The target was ferrous iron transport protein A from Corynebacterium.

Target sequence: MDFKLDSVPLGEDVILAPIHHPMRRRLAELGIREGVKLRVTQRTSGGGRVIDINHTRYAIDAHTAAELIVRPVKEA

Starting nanobody, numbered sequentially along the chain: QVQLAESGGGLVQAGGSLRLSCAASGRTSILYSMGWFRQAPGKERDFVAGIDLSSGSTYYADSVKGRFTITRDNYKNTLYLQMDSLKPEDTAVYYCKGGGKLIGGIRPLDVWGQGTLVTVSS

Folding the sequences together gives this model.
Amino acid sequence: MDFKLDSVPLGEDVILAPIHHPMRRRLAELGIREGVKLRVTQRTSGGGRVIDINHTRYAIDAHTAAELIVRPVKEA
Amino acid sequence: QVQLAESGGGLVQAGGSLRLSCAASGRTSILYSMGWFRQAPGKERDFVAGIDLSSGSTYYADSVKGRFTITRDNYKNTLYLQMDSLKPEDTAVYYCKGGGKLIGGIRPLDVWGQGTLVTVSS
């Protein structure tokens, strides 16, 4: 059920799982918190990702993309 | 979603002045810096001036120091660039940029306005 962010196919909507990161409070202030829907829109050289959360795009380095966990969006 | 809208560009004689405005709207809380860049025809987009939104520190390219002043109205979420002693070499499309901060290996992508043209005639 759970996936690493760096394993998500481009264009697929997923839900961010609980974040176990020292900076999780600061990330939440940016809109990056458990339960948000996100979409991976690009892969970057070096293994990073670009994601979209509520029409805001973020660059994520390869290390962080391998650590963040996501879940499938439940179908209606 | 953050949107930036520039205004205030136009045609001005060398030695003249212009003030550019950049209105920020939407989720502006993701912004940790703002600034101005410019692009002359056939050239790369170059840094002009910037401001750290938390400290208020300002930064200028050497080519504009003493002539340009960046300021911000925190109340209106508006960035200004006062351009004095303009030279023909300042002719360019001026872009407003909003930048995020790198936190935990993640950073909001830069946000750019559509640009405003400044033409300085001799």
């Amino acid at each position: 059920m759970d996936f690493k962010l760096d394993s998500v196919p481009l264009g697929e909507d997923v839900i961010l799982a609980p974040i176990h990161h020292p900076m999780r409070r600061r990330l939440a202030e940016l809109g990056i918190r458990e339960g948000v829907k996100l979409r991976v829109t690009q892969r970057t050289s070096g293994g990073g990702r670009v994601i979209d959360i509520n029409h805001t795009r973020y660059a994520i380095d390869a290390h962080t993309a391998a650590e963040l966990i996501v879940r499938p969006v439940k179908e209606a | 979603q953050v949107q930036l809208a520039e205004s205030g560009g136009g045609l001005v004689q060398a030695g003249g002045s212009l003030r550019l405005s950049c209105a920020a709207s939407g989720r502006t809380s993701i912004l940790y810096s703002m600034g101005w860049f410019r692009q002359a025809p056939g050239k790369e987009r170059d840094f002009v001036a910037g401001i750290d939104l938390s400290s208020g520190s300002t930064y200028y390219a050497d080519s504009v120091k003493g002539r340009f002043t960046i300021t911000r109205d925190n109340y209106k979420n508006t960035l200004y660039l006062q351009m004095d002693s303009l030279k023909p070499e300042d002719t360019a499309v001026y872009y407003c940029k909003g930048g995020g901060k790198l936190i935990g290996g993640i950073r909001p992508l830069d946000v750019w306005g559509q640009g405003t043209l400044v033409t300085v005639s001799s």

None of these binders was made or assayed, and all structures and outcomes are computed predictions.

## Mutant 1

With I103V/P108A in CDR3, predicted affinity rose, making this the current lead. Val103 kept isoleucine's contacts with the target's Met23, Arg26, Leu27 and Leu30, while Ala108 lay against target Tyr58 as proline had. Nearby, binder Lys101 reached target Leu30, and the Gly104 backbone gained a hydrogen bond to target His21. The smaller side chains may have let the loop settle differently.

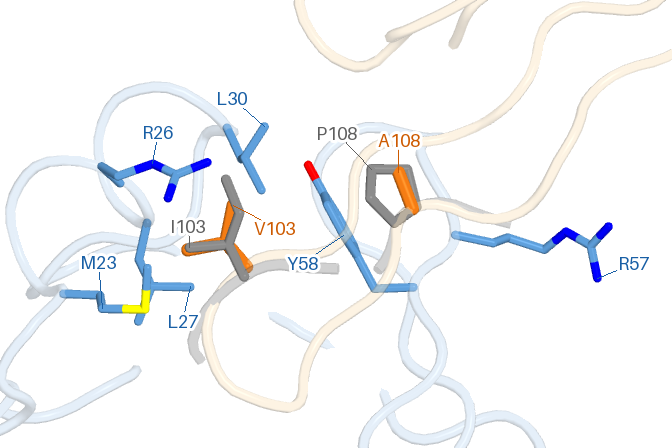
I103V/P108A near target Met23, Arg26, Leu27, Leu30 and Tyr58, with old side chains gray, new ones orange and target residues blue. In every panel, a dashed line is a polar contact in that particular model; the description keeps to bonds found in a majority of the models.

## Mutant 2

I30L/R107A was far less likely to bind, by the model, and could not be placed reliably. Ile30 in CDR1 had only grazed the target, and Arg107 in CDR3 had paired with target Ala59 through its backbone, which alanine could also do. These contacts did not explain the loss.

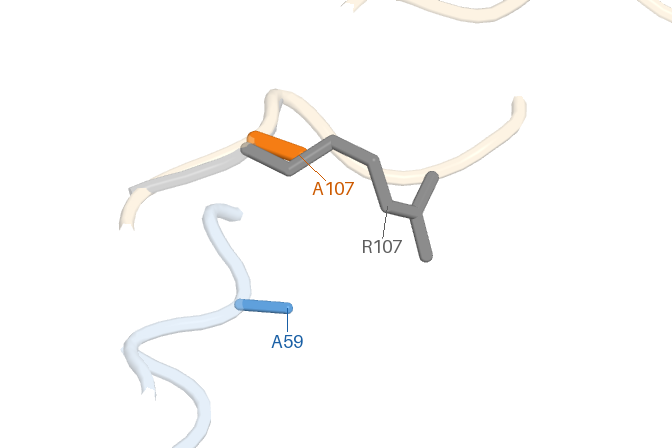
R107A beside target Ala59.

## Mutant 3

G104I/G105S sharply lowered predicted affinity, leaving no dependable binding position. These CDR3 glycines had made backbone hydrogen bonds to the target, Gly104 to His21 and Thr64, and Gly105 to Asp61. Glycine permits backbone angles that other residues resist, so the replacements may have distorted the loop.

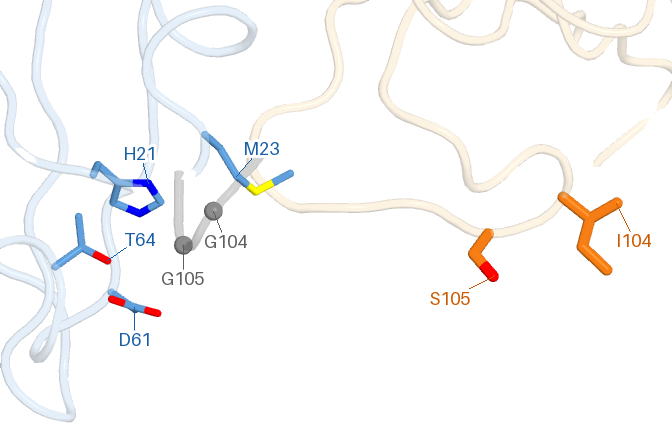
G104I/G105S overlaid on the earlier pose, near target His21, Met23, Asp61 and Thr64.

## Mutant 4

For I30S/V103I, predicted affinity fell steeply, and the complex became uncertain. Ile103 had fitted against the target helix in the starting design, which cast some suspicion on the small, polar serine in CDR1. However, isoleucine might have fitted differently now that the binder carried Ala108.

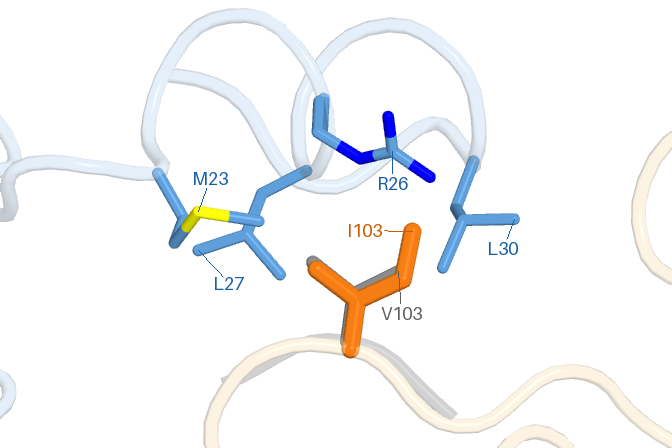
V103I facing target Met23, Arg26, Leu27 and Leu30.

## Mutant 5

R107N/L109T made binding much less likely, by the model, which found no convincing arrangement. Both CDR3 positions had formed backbone hydrogen bonds with a target strand, and the Leu109 side chain had covered that strand's Arg57, Tyr58 and Ala59. Shorter, more polar threonine probably offered poorer cover, though Asn107 could also have contributed.

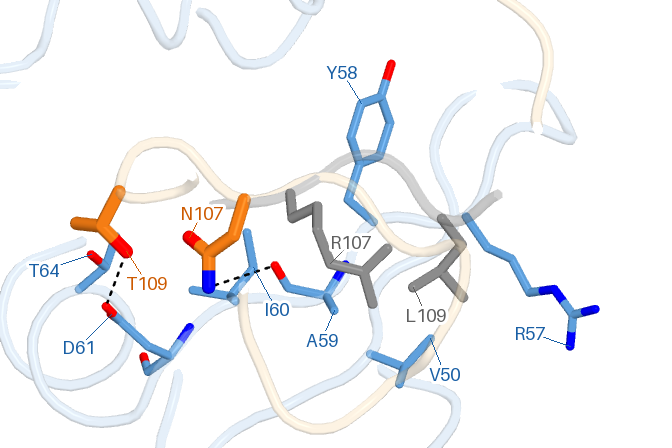
R107N/L109T along target Arg57, Tyr58 and Ala59.

## Mutant 6

Predicted affinity dropped heavily with R107K/L109D, and no reliable complex emerged. Lysine preserved the positive charge at 107, so aspartate was the more drastic change. Although target Arg57 was nearby, a short carboxylate seemed a poor substitute for leucine's nonpolar contact with the strand.

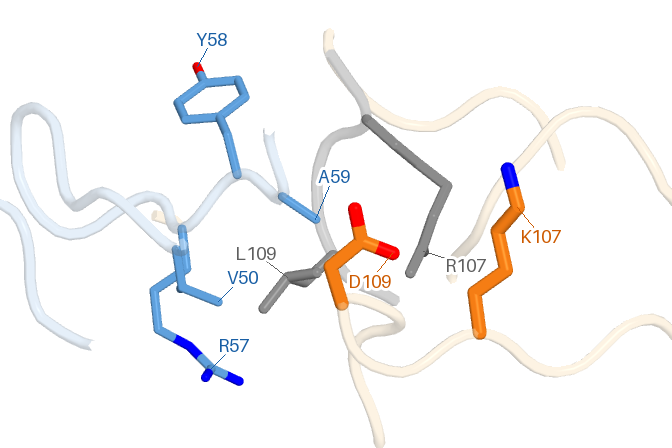
R107K/L109D overlaid on the earlier pose, by target Val50, Arg57, Tyr58 and Ala59.

## Mutant 7

S29G/G105P left the nanobody far less likely to bind, by the model, with its placement unresolved. Ser29 in CDR1 had merely brushed target Glu29 and Leu30, whereas Gly105 had bonded to the backbone of target Asp61. Proline lacks an amide hydrogen and restricts the chain, either of which could have disrupted that pairing.

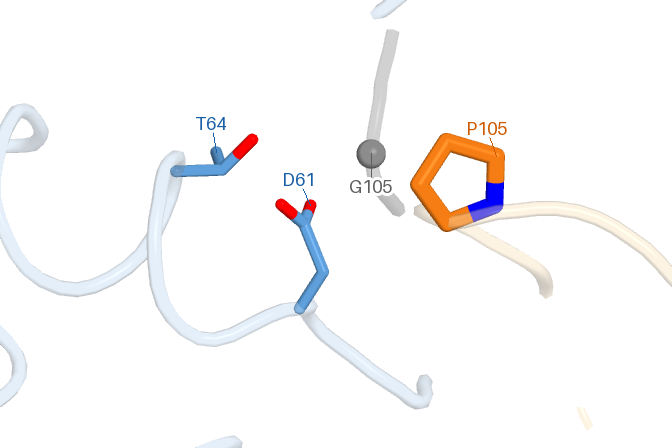
G105P next to target Asp61 and Thr64.

## Mutant 8

S33A/L102E raised predicted affinity and became the current lead. Position 33 in CDR1 made no consistent target contact before or after, and Glu102 in CDR3 gave up leucine's faint contact with target Arg26. The binder's Gly104 also lost its hydrogen bonds to target His21 and Thr64. The contacts left the gain unexplained, but suggested those bonds were dispensable.

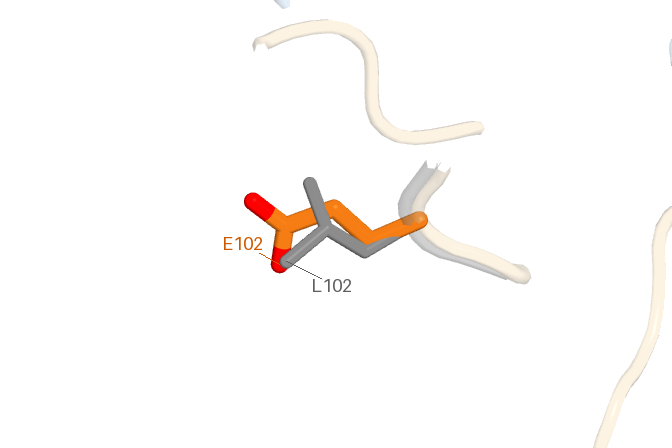
L102E, with no target residue close enough to be drawn.

## Mutant 9

With G104R/L109P, predicted affinity fell a long way, and the model could not settle on a complex. Gly104 had only skimmed target Met23, but arginine added considerable bulk to the loop. Proline at 109 removed leucine's side chain and the backbone amide hydrogen, probably undermining the pairing with target Arg57.

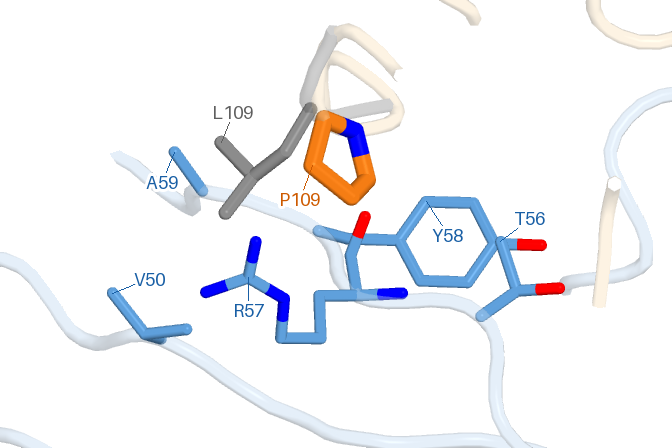
L109P overlaid on the earlier pose, against target Arg57, Tyr58 and Ala59.

## Mutant 10

By the model, S29D/R107F was much less likely to bind and had no trustworthy orientation. Aspartate put a negative charge where the binder's Ser29 had approached target Glu29, so repulsion was plausible. Losing Arg107 may also have mattered, although its backbone bond to target Ala59 did not show why.

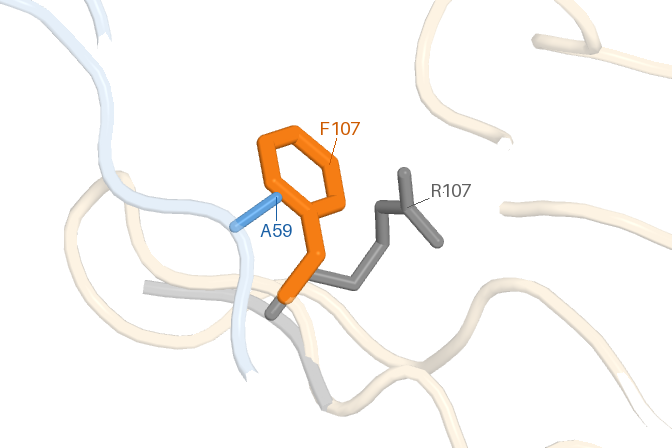
R107F beside target Ala59.

## Mutant 11

V103I/A108E brought a large fall in predicted affinity and no credible complex. Ala108 had rested against target Tyr58, where a longer, charged glutamate may have been hard to accommodate. Restoring Ile103 against the target helix had again accompanied a loss, but again with a second replacement.

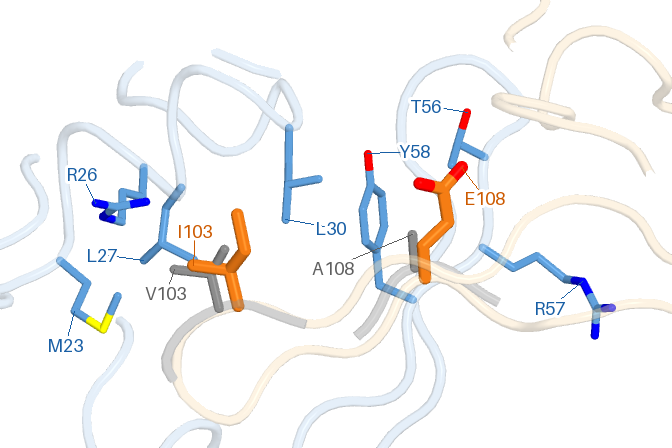
V103I/A108E near target Met23, Arg26, Leu27, Leu30 and Tyr58.

## Mutant 12

The model rated I106L/R107W far less likely to bind and could not position it with confidence. Ile106 had nestled among the target's Leu27, Ile32, Tyr58, Ile60 and Thor64-bearing helix. Leucine is similarly hydrophobic but branches differently, which may have spoiled the fit. Alternatively, bulky tryptophan at 107 may have disturbed the pairing with target Ala59.

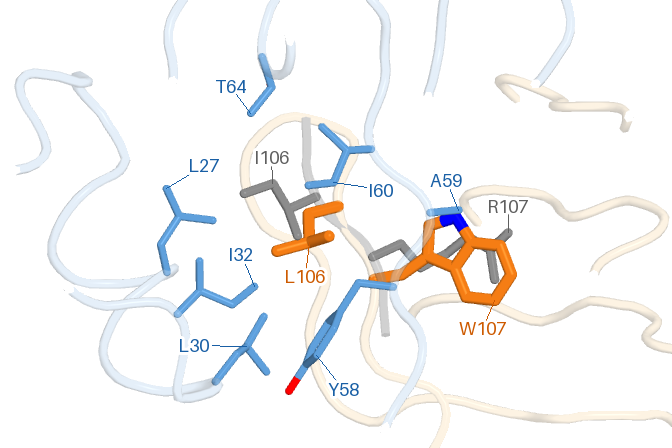
I106L/R107W among target Leu27, Ile32, Tyr58, Ala59, Ile60 and Thr64.

## Mutant 13

Predicted affinity collapsed with G104R/A108F, and the binding geometry became unclear. Phenylalanine might have stacked with target Tyr58, but the space occupied by the binder's Ala108 may have been too small for it. Arg104, also present in mutant 9, was another possible cause.

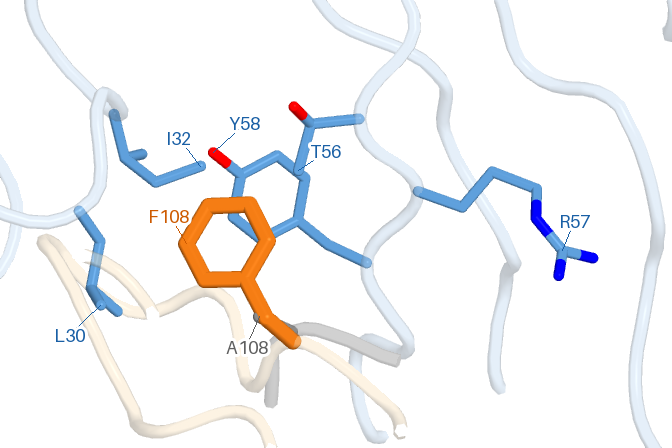
A108F overlaid on the earlier pose, near target Leu30, Ile32 and Tyr58.

## Mutant 14

I30V/G105H lowered predicted affinity. The binder's Val30 still touched target Leu30, and His105 kept the backbone bond to target Asp61 while adding contact with that residue. Glycine was therefore not essential for this bond. Loop strain or the smaller CDR1 side chain might have outweighed the added contact.

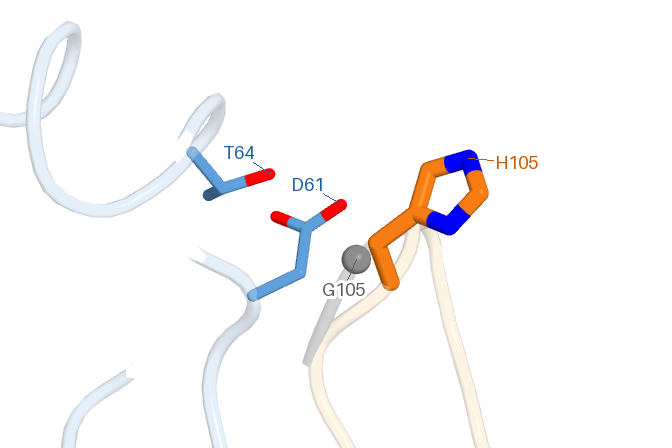
G105H next to target Asp61 and Thr64.

## Mutant 15

G104N/L109V was less likely to bind, by the model. Asn104 hydrogen-bonded to target His21, leaned against Met23 and regained the backbone bond to Thr64. Val109 kept its pairing with target Arg57 and contact with Tyr58 but no longer reached Ala59, while the binder's framework Gln1 lost a backbone bond to target Asn54. The new polar contacts apparently did not cover the costs.

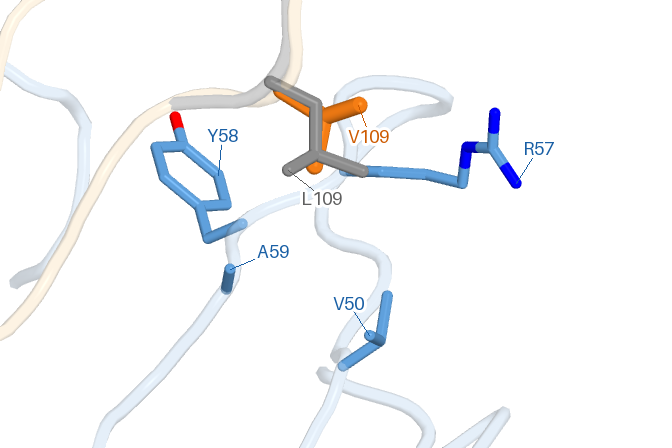
L109V against target Val50, Arg57, Tyr58 and Ala59.

## Mutant 16

I106T/L109K cut predicted affinity severely, and no well-defined complex remained. Threonine brought a hydroxyl into the largely hydrophobic pocket that Ile106 had filled, and lysine put a positive charge where Leu109 had met target Arg57. Either could have weakened the CDR3 grip.

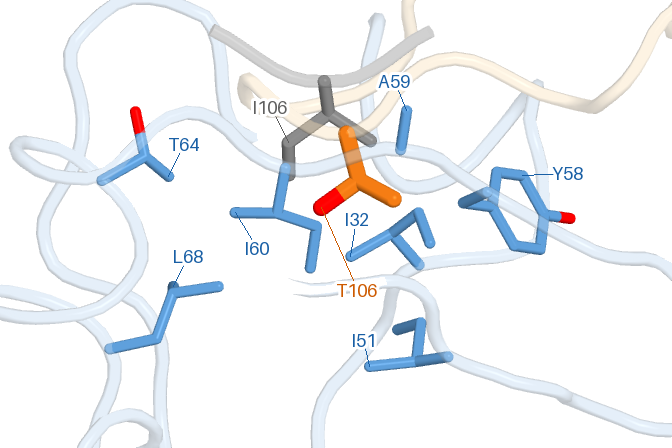
I106T overlaid on the earlier pose, near target Ile32, Tyr58, Ile60 and Thr64.

## Mutant 17

With R27F/L109M, predicted affinity rose, and this mutant took over as the current lead. In CDR1, Arg27 had sat near the like-charged Arg33 of the target, whereas Phe27 lay against target Leu30 and Gly31. Met109 retained the backbone bond to target Arg57 and the contacts with Arg57 and Tyr58, trading Ala59 for Val50. Relief of repulsion and new nonpolar contact could both have helped, but neither replacement was tried alone.

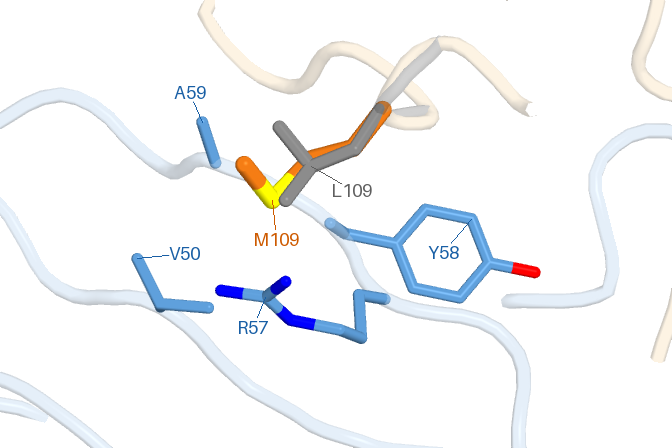
L109M against target Val50, Arg57, Tyr58 and Ala59.

## Mutant 18

R107L/M109G was far less likely to bind, by the model, and its position on the target was undetermined. Glycine removed the side chain that had reached target Val50, Arg57 and Tyr58, and probably loosened the backbone pairing. The binder's Arg107 was lost too, so the causes could not be separated.

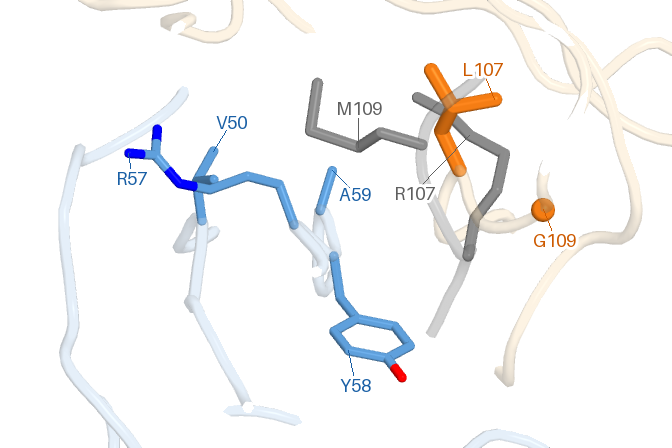
R107L/M109G along target Val50, Arg57, Tyr58 and Ala59.

## What the predictions favored

The best design was mutant 17, carrying R27F/S33A/L102E/I103V/P108A/L109M. Its predicted affinity was far above that of the starting nanobody, though the modelled interface was only moderately certain.

Final sequence: QVQLAESGGGLVQAGGSLRLSCAASGFTSILYAMGWFRQAPGKERDFVAGIDLSSGSTYYADSVKGRFTITRDNYKNTLYLQMDSLKPEDTAVYYCKGGGKEVGGIRAMDVWGQGTLVTVSS

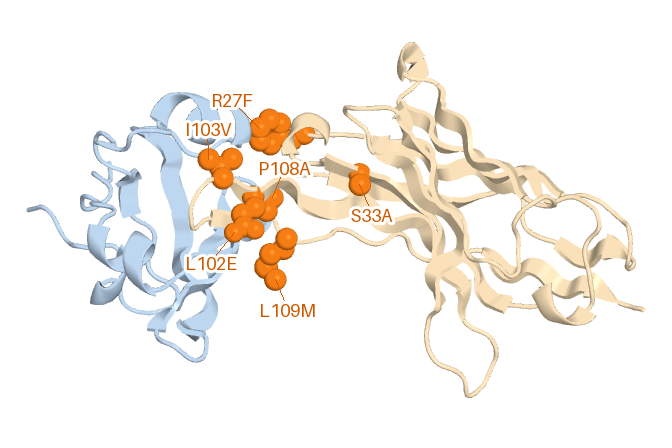
The final complex, with the target pale blue, the binder pale orange and side chains that differ from the start as orange spheres.

The predictions favored a CDR3 whose residues 105, 107 and 109 paired backbone to backbone with target Asp61, Ala59 and Arg57. Hydrophobic side chains accompanied this pairing: Val103 against the target helix around Leu27, Ile106 in the pocket lined by target Leu27, Ile32, Tyr58 and Ile60, and a small Ala108 against target Tyr58. Position 109 did best with methionine or leucine. In CDR1, Phe27 and Ile30 suited the surface around target Leu30, and framework Gln1 met target Asn54 and His55.

Since replacements always came in pairs, individual preferences remained inferences. The predictions favored keeping both glycines at 104 and 105, and keeping Arg107, whose every replacement accompanied a large loss that its contacts did not explain. They argued against bulk or charge at 108, polar residues at 106, and short, polar or charged residues or proline at 109, and hinted that CDR1 should avoid charges matching those of target Glu29 and Arg33.